Minibinder design against a Bacillota 3-hydroxyacyl-[acyl-carrier-protein] dehydratase

Target sequence: MITFDKIRRYLKQEAPFVFIDKVLEYEVDKRIVALKNVSGGELFSSLHFPEKAIYPGVFLVESVAQTTAVLCYISRKDEESQDTQYLALGGIQQFQFIKPVKPGDSLIIQVDITKRIANMVLVKAVITVDKAVVACGQLSFGVMKDEE

Starting binder: SRRERRYLASVRRILETNVKLAKSNYSEEMKEYLREEALGFLKALALYFKRNGLQKLFDALEDIVKDVAEKNPDVLKDVAERFLKFLEKARKQ

All structures and binding outcomes below are in silico predictions, not measurements.

Trial 1. Modeling suggests that, with R3D and E37R, the binder loses much of its affinity. In the starting design, Arg3 in helix 1 forms a salt bridge with target Glu14, while Glu37 in helix 2 lies against target His48 and Pro56 and hydrogen-bonds to the Gly57 backbone. The variant cannot be placed reliably on the target. Either charge reversal could be responsible, and the starting design remains the parent.

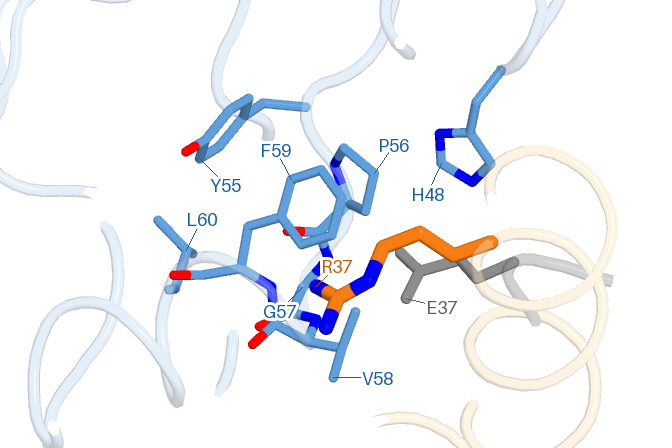
E37R laid onto the parent's pose near target His48, Pro56 and Gly57, with the old side chain gray, the new one orange and target residues blue. Each close-up shows one of several predicted models, with close polar atoms joined by dashes; the text follows the consensus of the predictions, so the two can differ.

Trial 2. Predicted engagement of the target by the A9K/R13S variant strengthens. Both positions lie in helix 1, facing target Tyr86. Ala9 only grazes that ring, whereas Lys9 rests against it, and shortening Arg13 to serine gives up most of the contact from that position. The contact essentially moves one helical turn, which does not by itself explain the gain. This variant becomes the parent.

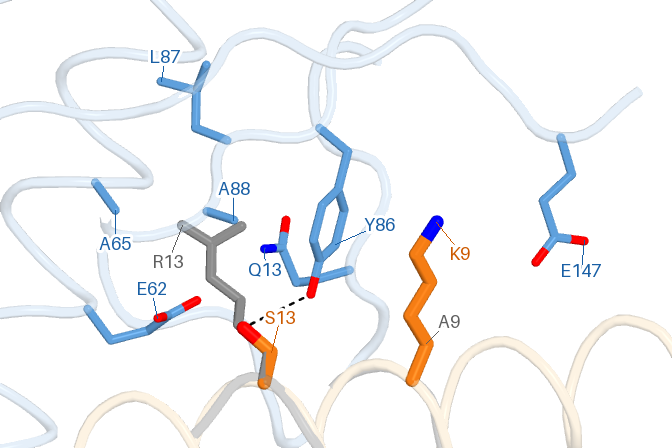
R13S and A9K near target Gln13, Glu62 and Tyr86.

Trial 3. Together, N18L and L45F increase the binder's predicted affinity. Leu18, like the asparagine before it, only brushes target Val58. In helix 2, Phe45 keeps the leucine's contact with target Phe17 and also reaches Phe59, while binder Phe41 gains contact with target Val58. A larger ring plausibly fills this aromatic patch better, although the two mutations are not tested separately. Both are carried into the new parent.

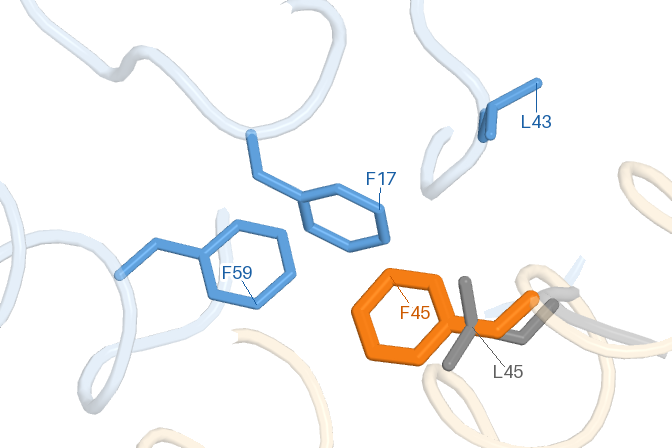
L45F with target Phe17, Leu43 and Phe59.

Trial 4. For the E36H/E37Q/L47A variant, the predicted verdict is a weaker binder. His36 makes fuller contact with target Phe49, but Gln37 loses the glutamate's hydrogen bonds to target His48 and the Val58 backbone, keeping the one to Gly57. Ala47 is too short to reach target Leu47. A carboxylate may suit the backbone NH groups at the start of this target helix better than a neutral amide does. The parent is kept.

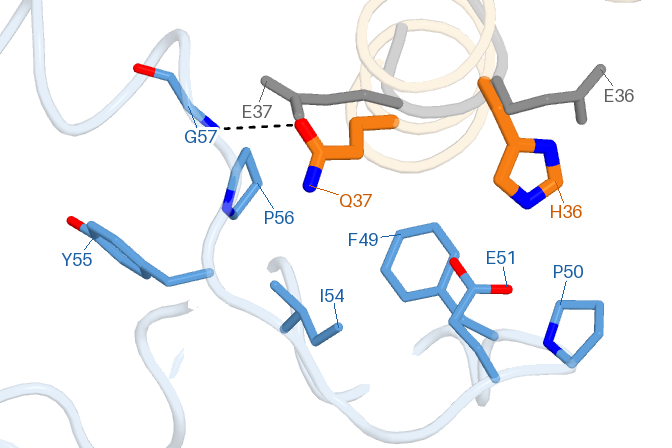
E37Q and E36H near target Phe49, Pro56 and Gly57.

Trial 5. Modeling suggests that Y48F and F49L cost the binder much of its affinity. Without its hydroxyl, binder residue 48 still touches target Leu43 but no longer Pro16. Replacing binder Phe49 with leucine removes its contact with target Phe17. Both mutations look conservative, yet this part of helix 2 seems to need the full reach of its aromatic side chains. Neither is retained.

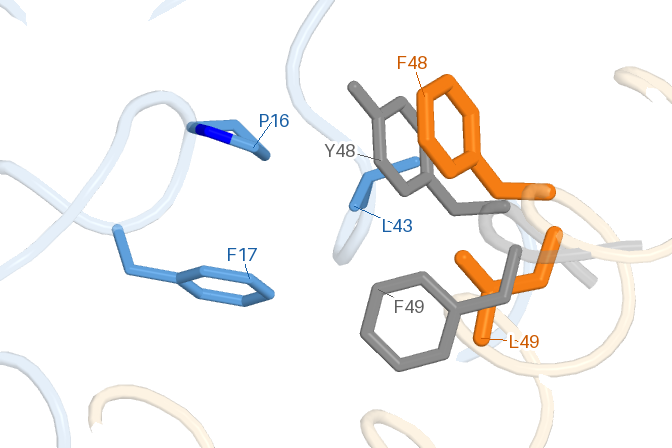
Y48F and F49L with target Pro16, Phe17 and Leu43.

Trial 6. Engagement by the Y7F/F41Y variant is predicted to wane. Phe7 still lies along target Glu14, Pro16 and Phe17, but lacks the tyrosine's hydrogen bond to the Ala15 backbone. Tyr41 stays on target Phe59 and trades Val58 for Pro56. Adding a hydroxyl at this largely nonpolar site may be unfavorable, though either mutation could contribute. The parent stands.

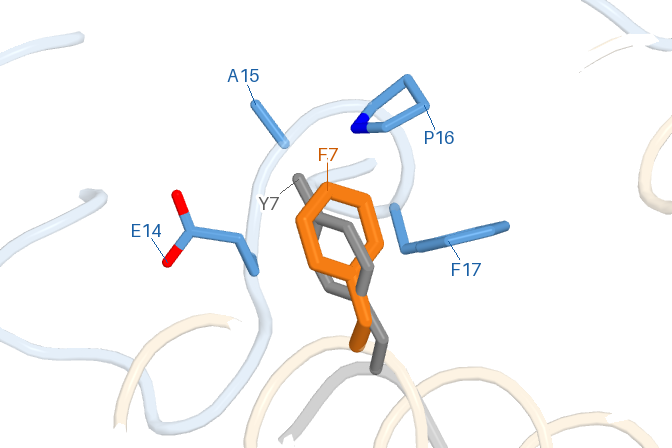
Y7F beside target Glu14, Ala15, Pro16 and Phe17.

Trial 7. The E36F/F41R combination sharply decreases predicted affinity. In the parent, Glu36 only skims target Phe49, while Phe41 sits against target Val58 and Phe59. No dependable binding geometry emerges for the variant, so its contacts cannot be read. Placing a charged arginine against that hydrophobic surface is the likelier cause. Both mutations are dropped.

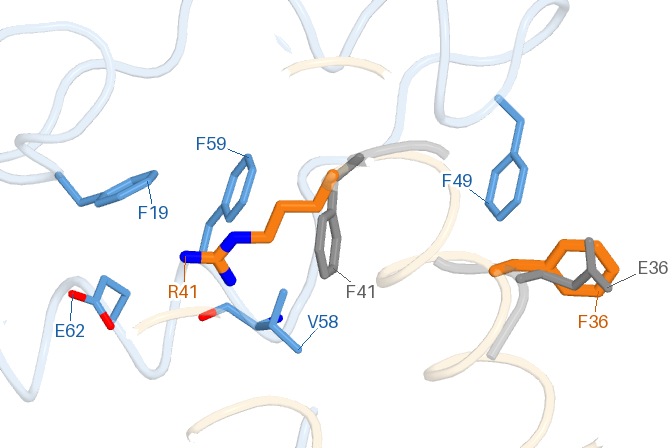
F41R and E36F near target Phe49, Val58 and Phe59.

Trial 8. The verdict on R2E/R3F/K20M is a much weaker predicted binder. Position 2 makes no lasting contact before or after, and Phe3 leans on target Glu14 but cannot complement its charge. Met20 spreads over target Leu89, Gly90 and Ile92, yet loses the lysine's hydrogen bond to the Leu89 backbone. The extra nonpolar contact apparently does not make up for the lost polar chemistry. The parent is unchanged.

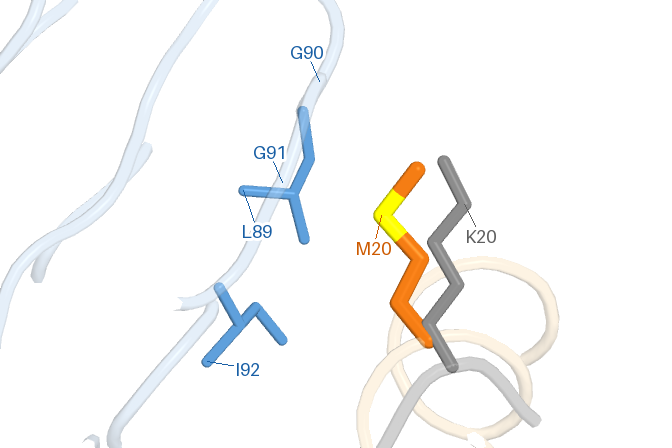
K20M along target Leu89, Gly90 and Ile92.

Trial 9. Modeling suggests that the binder loses affinity with S13N, E36A and F45Y. Asn13 gains a hydrogen bond to target Glu62, and Ala36 settles against target Phe49. Tyr45 keeps target Phe17 but exchanges Phe59 for Leu43, and binder Glu37 loses its hydrogen bond to target His48. That lost bond, or a hydroxyl among hydrophobic residues, may outweigh the additions. None of the mutations is kept.

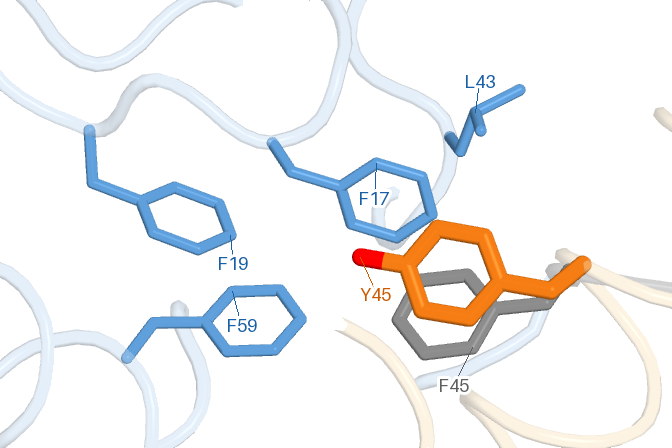
F45Y among target Phe17, Phe19, Leu43 and Phe59.

Trial 10. Predicted engagement by the R2K/S10D/Y33P variant weakens. Lys2, like Arg2, stays clear of the target. Asp10 touches target Gln13 and Phe17 but forfeits the serine's hydrogen bonding with Tyr86. Pro33 gives up the tyrosine's contact with target Phe49 and, having no backbone NH, may also disturb helix 2. Either loss could account for the result, and the parent stays.

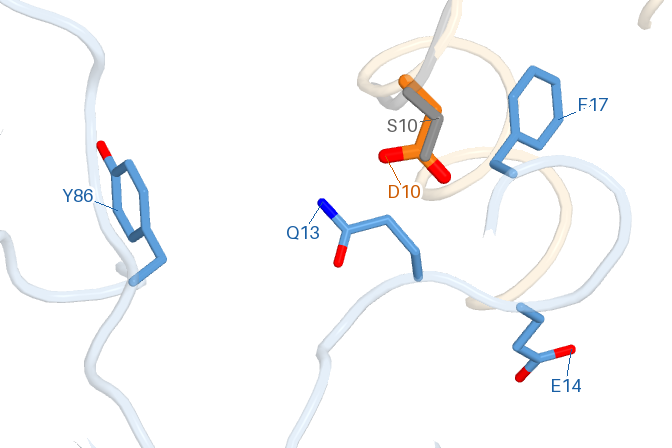
S10D near target Gln13, Phe17 and Tyr86.

Trial 11. The K9Y/T17A pair greatly decreases predicted affinity. Tyr9 makes more contact than the lysine, touching target Lys12, Gln13 and Tyr86 and hydrogen-bonding to the Leu87 backbone. Ala17, however, only grazes target Val58, Val61 and Leu89, against which the branched threonine fits closely. Filling this central hydrophobic site probably matters more than adding contacts at the rim. The variant is set aside.

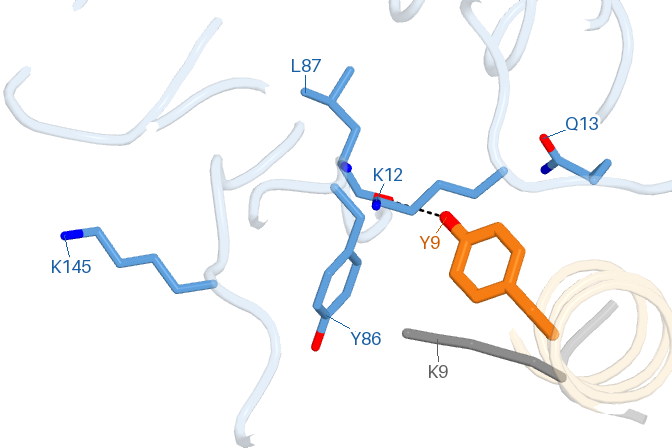
K9Y near target Lys12, Gln13, Tyr86 and Leu87.

Trial 12. For R3Y/Y33W/Y48Q, the predicted verdict is a severely impaired binder. Tyr3 lies against target Glu14, and the larger Trp33 adds target Ile54 to its contact with Phe49. Gln48 keeps target Leu43 but loses Pro16, and binder Tyr7 loses its hydrogen bond to the target Ala15 backbone. As in trial 5, replacing Tyr48 may loosen the grip on this loop, although losing the charge of Arg3 could also matter. The parent is retained.

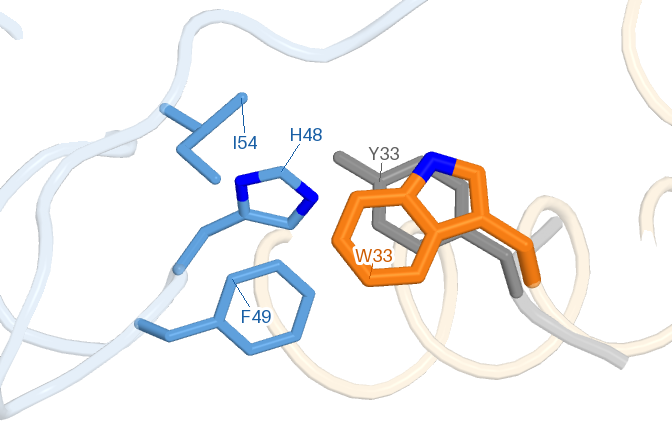
Y33W with target His48, Phe49 and Ile54.

Trial 13. Modeling suggests that the binder keeps about the same affinity with Y7I and Y26K. Ile7 touches target Glu14 and Phe17 but lets go of Ala15 and Pro16. In the loop after helix 1, Lys26 loses the tyrosine's hydrogen bond to the target Phe95 backbone and its contact with Phe97. Binder Lys20 gains a hydrogen bond to the target Gly90 backbone and binder Leu21 reaches target Phe95, which may compensate. Neither tyrosine appears essential, but the parent is not replaced.

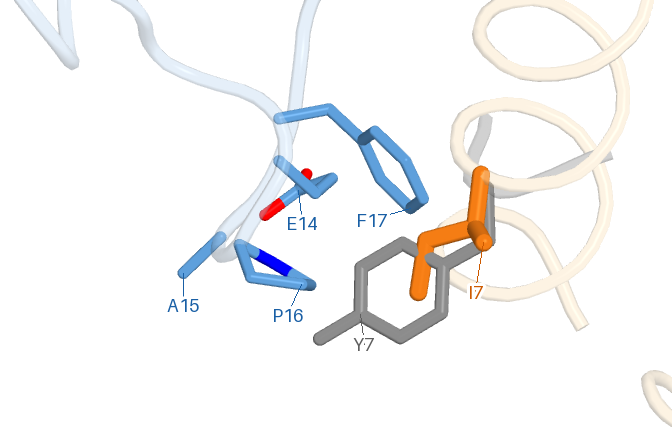
Y7I beside target Glu14, Ala15, Pro16 and Phe17.

Trial 14. Engagement by the K9E/Y26I variant is predicted to decline. Glu9 leaves target Tyr86 and only brushes Lys12, forming no salt bridge. Ile26 makes slight contact with target Phe95 in place of the tyrosine's hydrogen bond and ring contact. Because trial 13 tolerates the loss of Tyr26, the acid at position 9 is the stronger suspect, though isoleucine could have its own cost. The parent carries on.

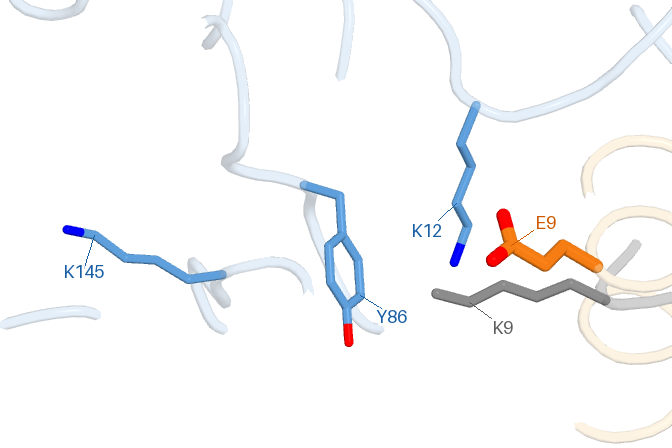
K9E near target Lys12, Tyr86 and Lys145.

Trial 15. Combining R2V, K20L and F41Y markedly decreases predicted affinity. Val2 makes no lasting contact. Leu20 touches target Leu89 and Ile92 but, like methionine, has no side-chain donor for the Leu89 backbone. Tyr41 again leaves target Val58, this time lying against Phe44 and Phe59. The echoes of trials 6 and 8 suggest that Phe41 and Lys20 are both worth preserving, and the parent keeps them.

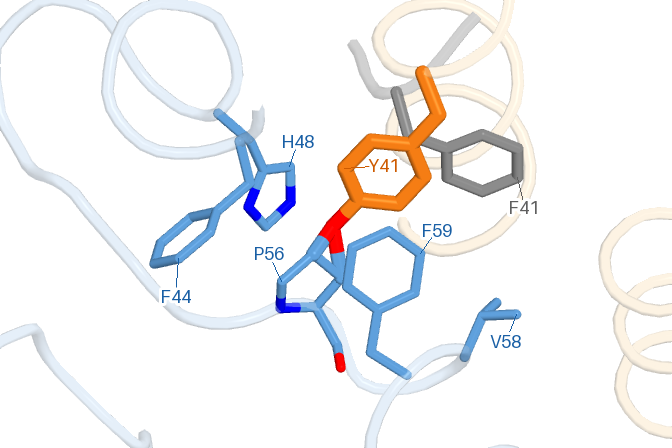
F41Y among target Phe44, Val58 and Phe59.

Trial 16. The verdict on K9E/F49M is a far weaker predicted binder. Glu9 has no persistent contact with the target, and Met49 loses the phenylalanine's contact with target Phe17. Binder Tyr7 also slips off target Ala15 and Pro16. The drop exceeds that of trial 14, which shares K9E, and resembles that of trial 5, suggesting that binder position 49 needs its ring. Neither mutation is adopted.

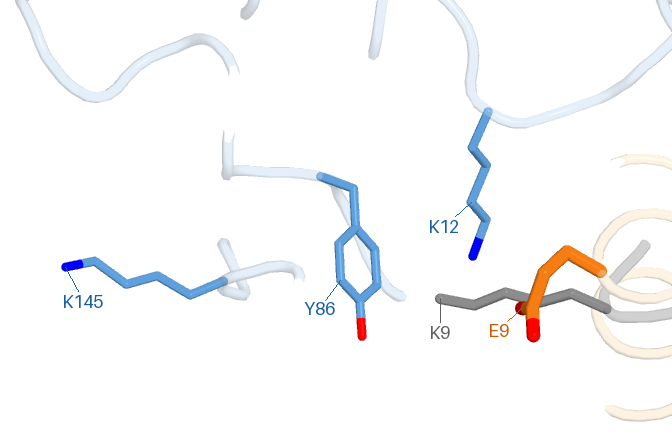
K9E shown with target Lys12, Tyr86 and Lys145.

Trial 17. Modeling suggests that, with Y7Q, K9A and A44M, the binder gains affinity. Gln7 preserves the hydrogen bond to the target Ala15 backbone and the contact with Phe17. Ala9, the starting residue restored, hydrogen-bonds to target Tyr86 through its backbone. In helix 2, Ala44 touches target Leu43, whereas Met44 also reaches target Phe44, Leu47, His48 and Phe59. A long, flexible side chain filling that hydrophobic recess is the likeliest source of the gain, though it is not tested alone. All three mutations are kept.

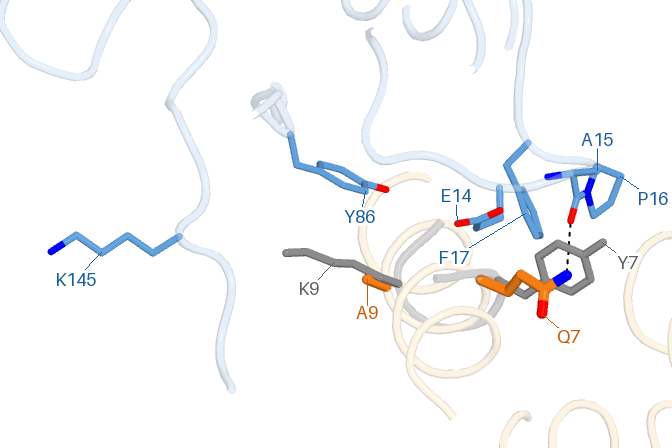
Y7Q and K9A near target Ala15, Phe17 and Tyr86.

The trial 17 variant is the best design overall, with a confidently modeled interface and much stronger predicted binding than the start. It differs from the starting binder by Y7Q, R13S, N18L, A44M and L45F.

Final binder: SRRERRQLASVRSILETLVKLAKSNYSEEMKEYLREEALGFLKMFALYFKRNGLQKLFDALEDIVKDVAEKNPDVLKDVAERFLKFLEKARKQ

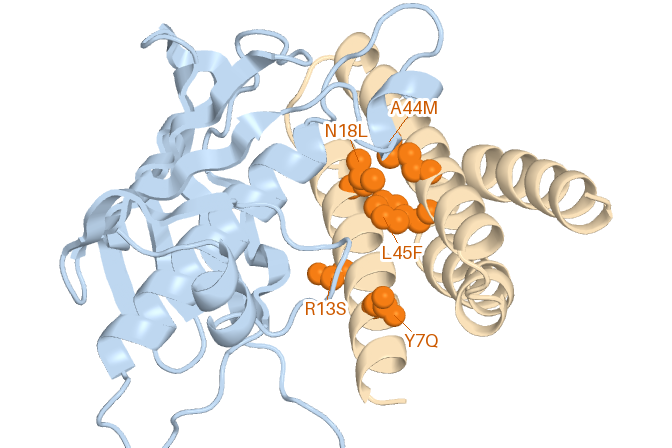
The final complex, with the target pale blue, the binder pale orange and side chains that differ from the start as orange spheres.

The predictions favor a binder that covers the target's hydrophobic surface with two helices. From helix 1, Val11 and Ile14 meet target Phe17, while Ile14, Thr17, Leu18 and Leu21 surround target Val58. From helix 2, Phe41, Met44, Phe45, Tyr48 and Phe49 cover target Pro16, Phe17, Leu43, Phe44 and Phe59. Binder positions 41, 45 and 49 fare best with phenylalanine, 48 with tyrosine, and 44 with a long nonpolar side chain.

Around that core, the favored polar residues are Glu37 for target His48 and the Gly57 and Val58 backbone, Lys20 for the target Leu89 backbone, Ser10 for target Tyr86, and Arg3 and Arg6 for target Glu14. Binder positions 7 and 26 appear more forgiving, and small residues suffice at 9 and 13.

Since every trial combines mutations, the cautions are inferences. The predictions disfavor a hydroxyl at binder position 41 or 45, a charge at 41, an acid at 9 or 10, and proline at 33. They also disfavor shrinking Thr17, replacing Arg3, Glu37, Tyr48 or Phe49, and trading the hydrogen bond of Lys20 for more hydrophobic contact.